# A nanobody against the lysozyme inhibitor LprI N-terminal domain

The target is a lysozyme inhibitor LprI N-terminal domain-containing protein from Pseudoalteromonas.

Target sequence: MMLSIFLIASLSADFHLAGKTSAGLILCENLNNKATLEKIKEYSKLYNELNSYLSSELESNSDLSNRFYSAQVDFINSFENADKDKSLDESLLTTEKCQIHINKANQLIKKFQ

Starting nanobody, numbered sequentially like the target: DVQLVESGGGSVQAGGSLRLSCAASGRTLIIFIVAWFRQAPGKEREFVVAIKTRRGTTSYADSVKGRFTISVDNAKDTVYLQMNSLKPEDTAVYYCAAIFGSDINNLDYQYWGLGTQVTVSS

Co-folded model of the target and the binder:
Amino acid sequence: MMLSIFLIASLSADFHLAGKTSAGLILCENLNNKATLEKIKEYSKLYNELNSYLSSELESNSDLSNRFYSAQVDFINSFENADKDKSLDESLLTTEKCQIHINKANQLIKKFQ
Amino acid sequence: DVQLVESGGGSVQAGGSLRLSCAASGRTLIIFIVAWFRQAPGKEREFVVAIKTRRGTTSYADSVKGRFTISVDNAKDTVYLQMNSLKPEDTAVYYCAAIFGSDINNLDYQYWGLGTQVTVSS
């Protein structure tokens, strides 16, 4: 019971971070207008790879799925609220800030492999 | 959450044209892949076309290439389907769908409109 509760809390945090990271990668793919084609492909590749490792749990575990998708939606909403005059502000999606999402995606992929 | 409303359906004679619209509310479409699907009575729903709304990348079903054109007006959060050279086999309910993702070839869409009827008479 104690190990099971600790493991569930750890997985819940990982799926929350994965939801946020997946949203960041898609925002970067679409809105980092300074990115090279190679960087745009990297955002897309990491998004697909991260989701492929989580797909079984996202399909079958409603609590983890809700944590993932809620984090995804919340991150997109916080980004859109920061740019009320435009749909989204590219100053929030520089190549440097997008690298944070790449780094988090690689950490999560390594953890779930 | 995104809500999708299709419009522009109707009846036309073969060889005619129609322009469908898919208007989004609740969330901007610029980070979504948007697709049109269609379903004729008694048949499986089939893919027609998709667009990455910000980047403009498209993927068309072979049966509509050269006749149908998808476009987007991101300022209005609206996707359009221009349907030219219509044939009776294009008769169907047309559905707008959207997914948050990066694979334009993914057919497992998350958000769906209620559909608009297109009827092509001979």

Every structure here, and every verdict on whether binding rises, falls or holds, is computed rather than measured.

## The loops around the target's Glu29 and Asn30

The first trial changes the binder's arginine 55 to threonine, and computed binding goes down. In the working design, this CDR2 arginine hydrogen-bonds to the backbone of the target's Glu29 and rests against Asn30. The variant has no reliable modelled pose, but threonine is plausibly too short to reach the same partners.

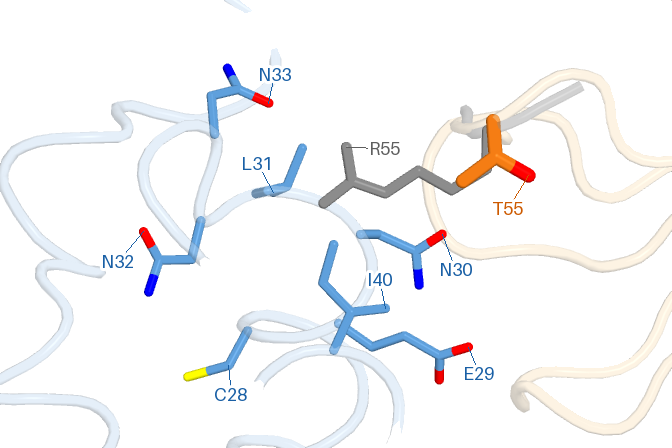
Arginine 55 to threonine, overlaid on the earlier pose near the target's Glu29 and Asn30, with the old side chain gray, the new one orange and target residues blue. Each close-up shows one of several predicted models, with close polar atoms joined by dashes; the discussion ignores those that don't recur across predictions.

Changing lysine 52 to histidine, also in CDR2, sends computed binding down. The lysine forms a salt bridge with the target's Glu29. Histidine is shorter and mostly uncharged at neutral pH, so it probably cannot sustain that pairing, though the variant's placement is uncertain.

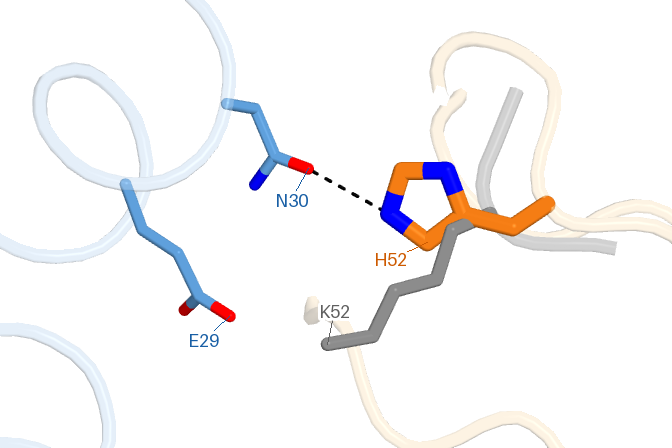
Lysine 52 to histidine, beside the target's Glu29 and Asn30.

With threonine 28 to serine in CDR1 and glycine 101 to leucine in CDR3, computed binding goes down. The threonine only grazes the target's Glu80, and the glycine brushes Ile26 and Tyr47. Leucine might crowd a spot where the binder's backbone runs close to the target, but no dependable pose emerges and neither replacement is tested alone.

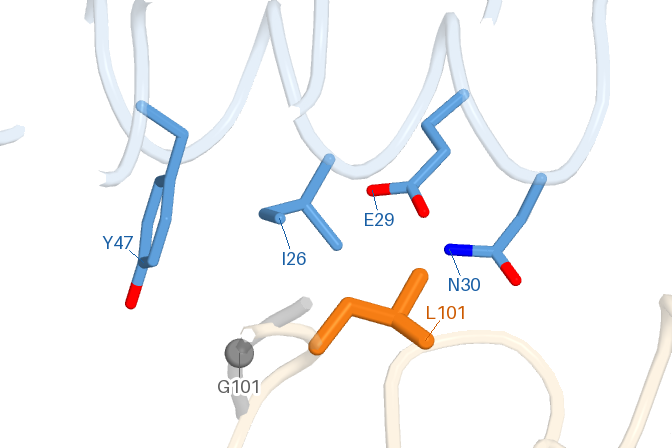
Glycine 101 to leucine, overlaid on the earlier pose near the target's Ile26 and Tyr47.

Arginine 55 to valine takes computed binding down. Valine's short hydrocarbon side chain has no donor to offer the backbone of the target's Glu29, and its position in the complex is unresolved. As with threonine, lost reach is a likely cause.

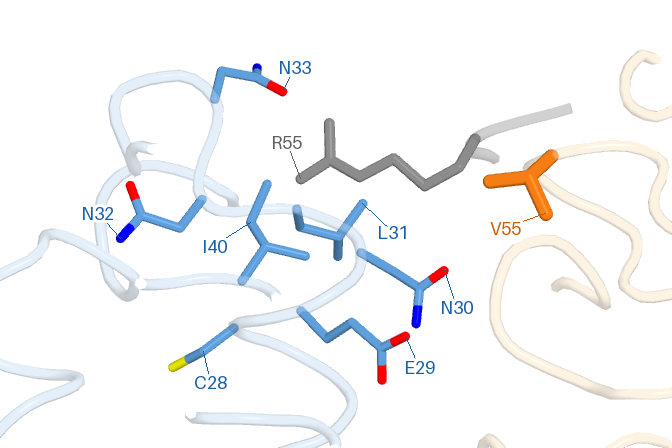
Arginine 55 to valine, near the target's Glu29 and Asn30.

The next trial pairs arginine 55 to serine with aspartate 103 to leucine, and computed binding goes down. The CDR3 aspartate has only a glancing contact with the target's Asn48, whereas the arginine has a hydrogen bond to lose. The variant cannot be placed with confidence. Another short side chain at 55 could account for the result, although the leucine may contribute.

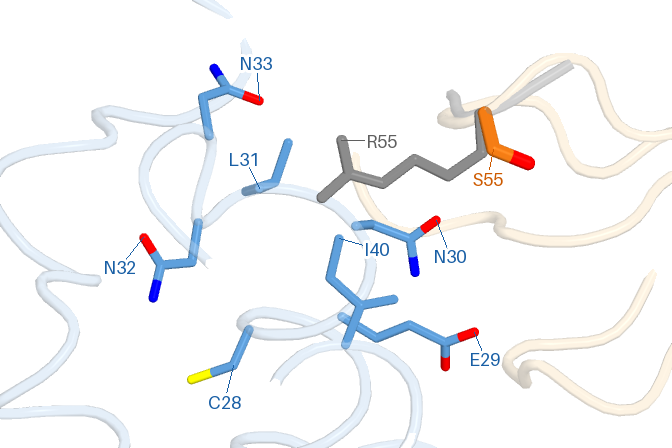
Arginine 55 to serine, overlaid on the earlier pose near the target's Glu29 and Asn30.

Computed binding goes down on changing isoleucine 31 to aspartate. This CDR1 isoleucine lies against the target's Leu27, one hydrocarbon side chain on another. The new arrangement is uncertain, but a charged group would be costly to strip of water there and would make a poor partner for leucine.

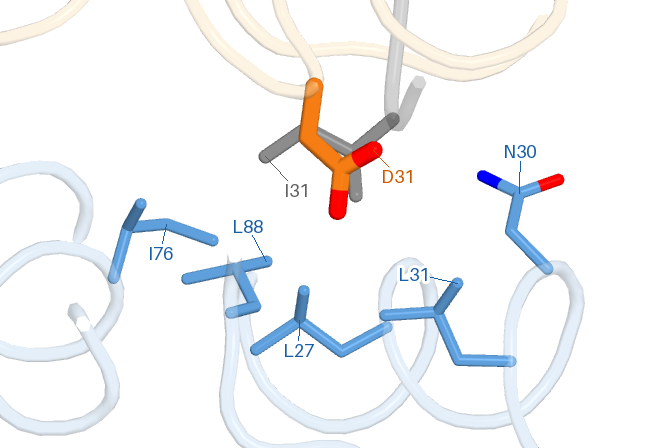
Isoleucine 31 to aspartate, near the target's Leu27 and Leu31.

For lysine 52 to arginine, computed binding goes down. Arginine keeps the positive charge that pairs with the target's Glu29, yet yields no trustworthy pose. Taken with the histidine trial, this suggests that the site needs lysine's length and compact tip as well as its charge.

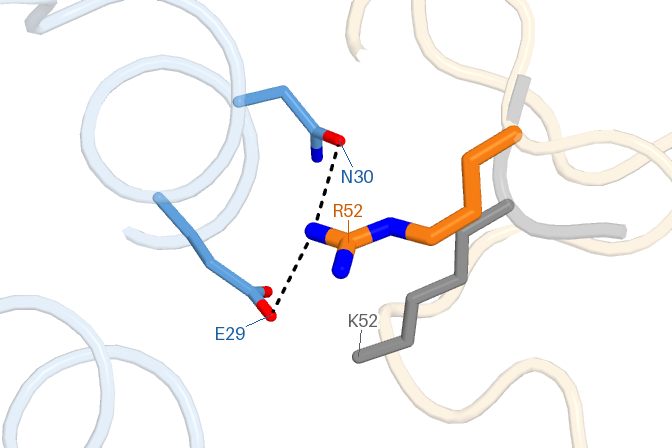
Lysine 52 to arginine, beside the target's Glu29 and Asn30.

Together, arginine 54 to lysine and serine 102 to arginine bring computed binding down. The binder's Arg54, in CDR2, lies on the target's Asn30 and Leu31 and hydrogen-bonds to Asn33 and the Asn30 backbone. Its Ser102, in CDR3, hydrogen-bonds to the target's Ser44. Lysine has fewer donors than arginine, and arginine needs far more room than serine, but without a settled pose the cause stays open.

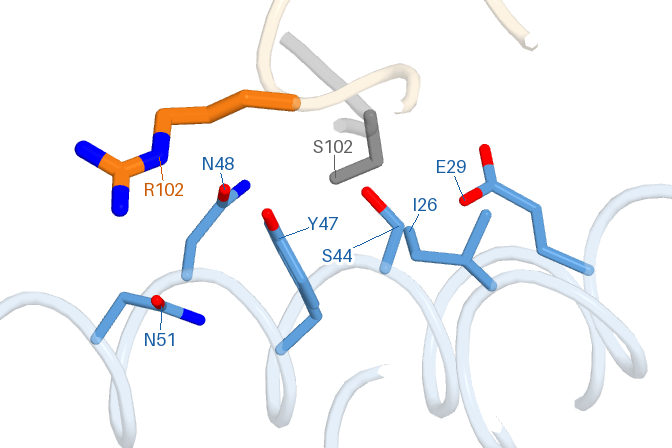
Serine 102 to arginine, overlaid on the earlier pose near the target's Glu29, Ser44 and Tyr47.

## CDR1 and its neighbours, from the target's Leu27 to Leu88

Isoleucine 31 to glycine moves computed binding down. It removes the side chain that meets the target's Leu27, and the complex is no longer clearly defined. Both glycine and aspartate give up a nonpolar contact, which the working design seems to rely on at this stage.

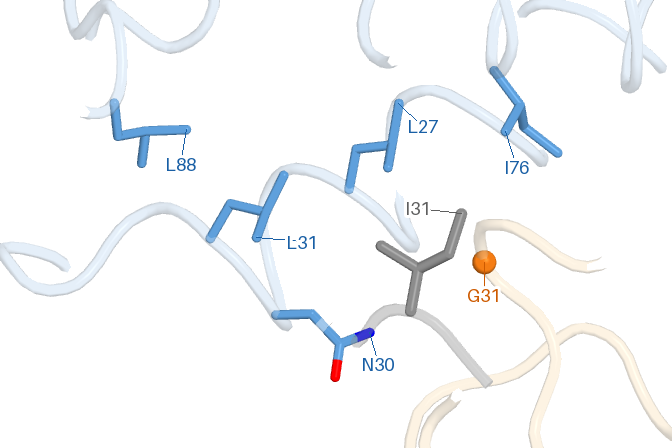
Isoleucine 31 to glycine, near the target's Leu27 and Leu31.

The following trial combines arginine 27 to serine, glycine 101 to leucine and serine 102 to phenylalanine, and computed binding goes down. The binder's Arg27, in CDR1, hydrogen-bonds to the target's Asn77 and leans on Glu80, contacts that serine is probably too short to keep. CDR3 meanwhile gains bulk and loses the hydroxyl that bonds to the target's Ser44. No credible pose results, and any of these changes could be responsible.

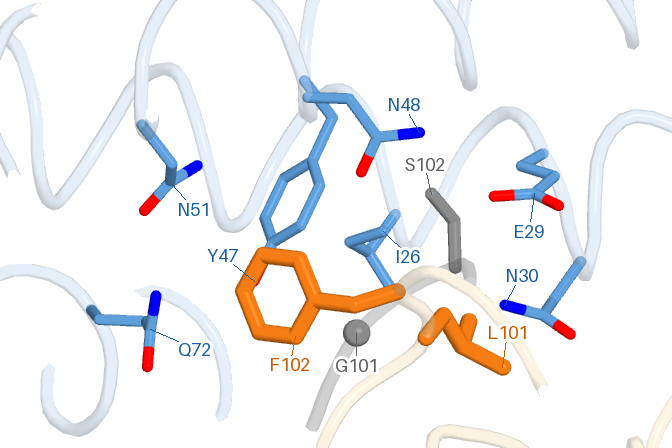
Serine 102 to phenylalanine and glycine 101 to leucine, overlaid on the earlier pose near the target's Ile26 and Tyr47.

Leucine 29 to serine sends computed binding up, and the variant becomes the working design. The CDR1 leucine has no consistent contact with the target, while serine sits against Leu88 in a target loop. So small a contact hardly explains the gain. The smaller residue may let CDR1 settle differently: the binder's Phe32 now lies on the target's Ile26, Leu27, Asn30 and Leu31, and its Ile31 no longer makes steady contact. The binder's Arg27 also forms a salt bridge with the target's Glu80.

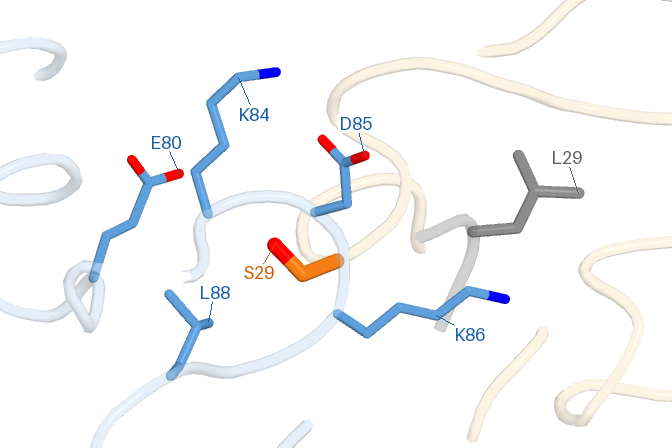
Leucine 29 to serine, with the old binder overlaid on the new pose near the target's Glu80, Lys86 and Leu88.

When isoleucine 31 to glycine, phenylalanine 32 to tyrosine and arginine 54 to lysine are combined, computed binding goes down sharply. Tyrosine loses the phenylalanine's hold on the target, the glycine only skims the target's Ile26 and Asn30, and lysine keeps the arginine's contact with Asn30.

The pose also shifts. The binder's Thr28, Ile30 and Phe100 gain contacts with the target's Glu80, Leu31 and Tyr47, respectively, but Arg27 loses its bonds to the target's Asn77 and Glu80. The displaced ring is a likely cause, though this trial does not isolate it.

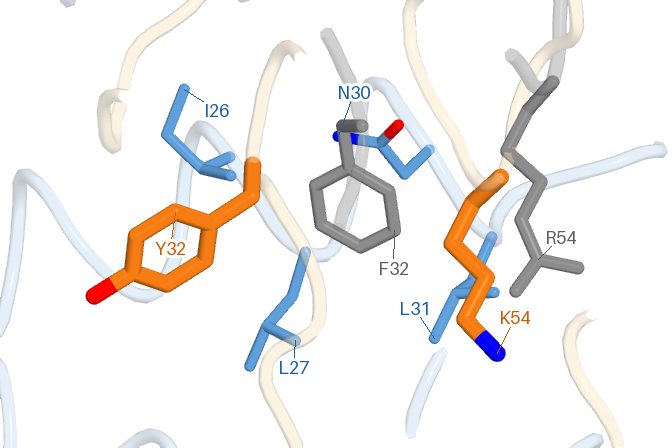
Phenylalanine 32 to tyrosine and arginine 54 to lysine, near the target's Ile26, Leu27, Asn30 and Leu31.

## The phenylalanines around the target's Ile26

Computed binding goes down steeply with phenylalanine 32 to tryptophan, phenylalanine 100 to leucine and glycine 101 to histidine. The binder's Phe100, in CDR3, covers the target's Ala23, Ile26, Gln72 and Ile76, so both phenylalanines meet Ile26 on a largely nonpolar helical surface. The glycine lightly touches the target's Ile26, Asn30 and Tyr47. Enlarging one ring, removing the other and adding bulk at the glycine could each spoil the fit, and no convincing pose is found.

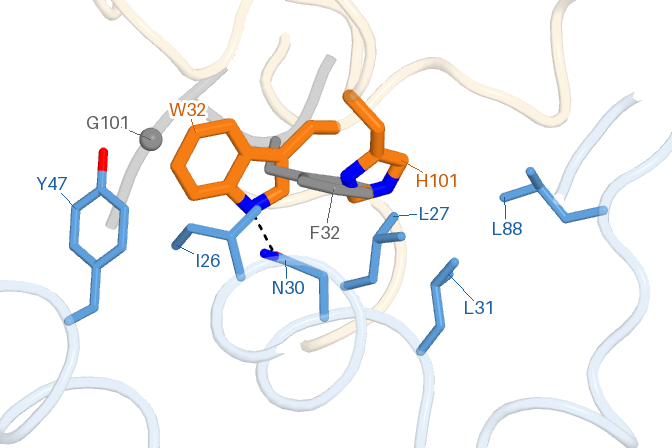
Phenylalanine 32 to tryptophan and glycine 101 to histidine, near the target's Ile26, Leu27, Asn30 and Tyr47.

Arginine 54 to lysine with phenylalanine 100 to leucine drives computed binding far down. The arginine rests on the target's Asn30, while the phenylalanine spans the patch from Ala23 to Ile76. Leucine is nonpolar too, but may not fill the space that a broad, flat ring occupies. This is tentative, since the pose is unreliable and the replacements come together.

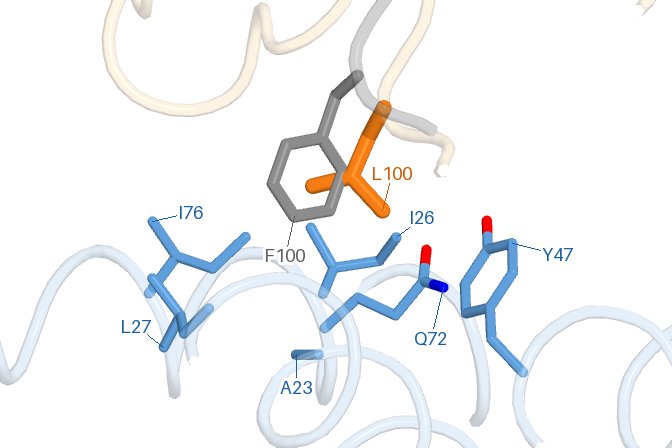
Phenylalanine 100 to leucine, among the target's Ala23, Ile26, Gln72 and Ile76.

With phenylalanine 32 to tyrosine alone, computed binding goes down a long way. The only addition is a hydroxyl, yet the model can no longer place the binder reliably. The ring's site on the target's Ile26, Leu27, Asn30 and Leu31 probably offers neither room nor a partner for that group. This replacement could by itself explain the earlier large loss involving tyrosine.

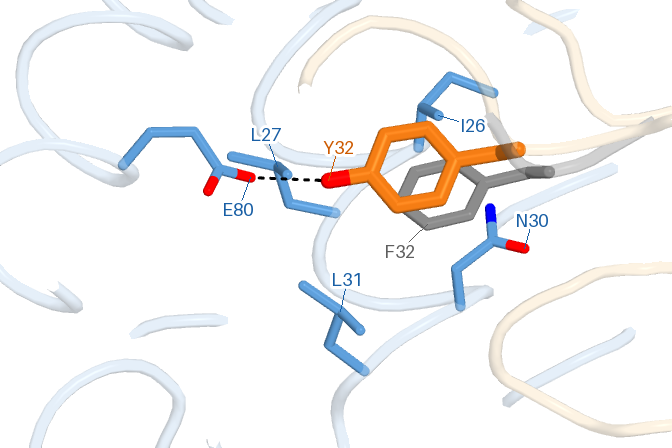
Phenylalanine 32 to tyrosine, beside the target's Ile26, Leu27, Asn30 and Leu31.

## CDR2 and CDR3, from the target's Glu29 to Asn48

Arginine 55 to histidine with serine 102 to isoleucine takes computed binding up, and both enter the working design. Beforehand, the arginine hydrogen-bonds to the backbone of the target's Glu29 and Asn32 and lies on Asn30 and Ile40. Histidine gives up the other contacts but keeps the Glu29 bond and rests against that residue, which the shorter side chains tried here may be unable to do.

The serine hydrogen-bonds to the target's Glu29 and Ser44 and touches Tyr47. Isoleucine trades those bonds for close contact with Ile26, Glu29, Ser44 and Tyr47, and the backbone of the binder's Gly101 gains a hydrogen bond to the target's Asn30. Better filling of the space between target helices is a plausible reason for the gain, but neither replacement is isolated.

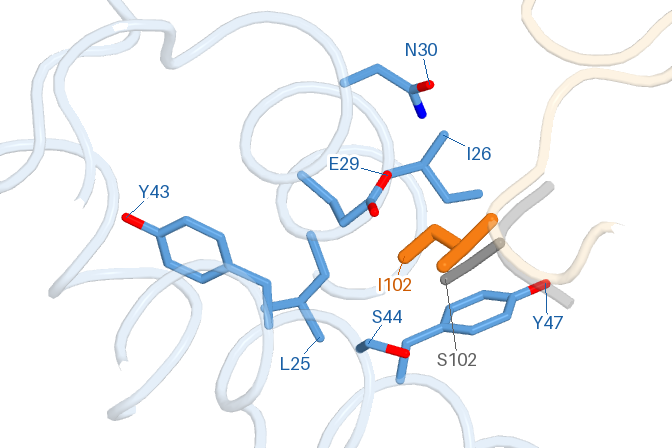
Serine 102 to isoleucine, among the target's Ile26, Glu29, Ser44 and Tyr47.

Changing arginine 54 to lysine, histidine 55 to arginine and aspartate 103 to asparagine sends computed binding up, and all are kept. Lysine lies on the target's Leu31, just as the arginine it replaces does. The restored Arg55 reaches beyond histidine, hydrogen-bonding to the target's Asn33 and the backbone of Glu29 and Asn32 while resting on Asn30 and Ile40. Asparagine removes a negative charge and brushes the target's Asn48, where aspartate has no stable contact.

The wider network at 55 may drive the gain, though the credit cannot be divided. Lysine 54 is evidently tolerated here, so the earlier losses that include it may stem from the accompanying replacements.

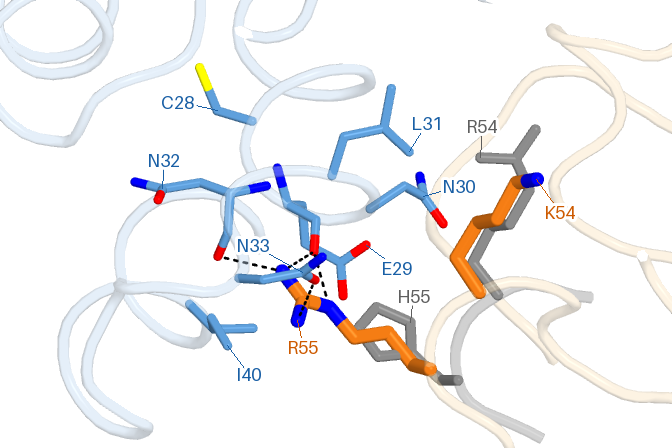
Histidine 55 to arginine and arginine 54 to lysine, near the target's Glu29, Asn30, Leu31, Asn32, Asn33 and Ile40.

## The whole interface

This working design is the best overall, with a confidently modelled interface and computed binding far above the start. It carries leucine 29 to serine, arginine 54 to lysine, serine 102 to isoleucine and aspartate 103 to asparagine.

Final sequence: DVQLVESGGGSVQAGGSLRLSCAASGRTSIIFIVAWFRQAPGKEREFVVAIKTKRGTTSYADSVKGRFTISVDNAKDTVYLQMNSLKPEDTAVYYCAAIFGININNLDYQYWGLGTQVTVSS

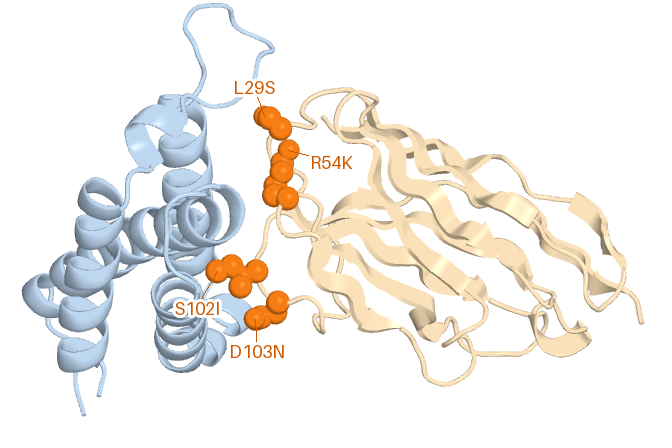
The final complex, with the target pale blue, the binder pale orange and side chains that differ from the start as orange spheres.

The predictions favor a nonpolar core around the target's Ile26 and Leu27, formed by phenylalanines at binder positions 32 and 100, with isoleucine at 102 extending it toward the target's Tyr47. Glycine at binder position 101 appears to let the backbone approach the target's Asn30, and serine is preferred to leucine at binder position 29.

Around this core, they favor long, positively charged binder side chains: Lys52 for the target's Glu29, Arg55 for the backbone of Glu29 and Asn32, and Arg27 for Asn77 and Glu80. Binder position 54 accepts arginine or lysine, and 103 lies at the margin.

The clearest things to avoid in the binder are tyrosine at 32, short side chains at 55, and histidine or arginine at 52. Aspartate and glycine at 31 are also disfavored, at least in the starting design. Tryptophan at 32, leucine at 100, bulk at 101, arginine or phenylalanine at 102, and serine at 27 appear only in combinations that lower computed binding, so the case against each is less certain.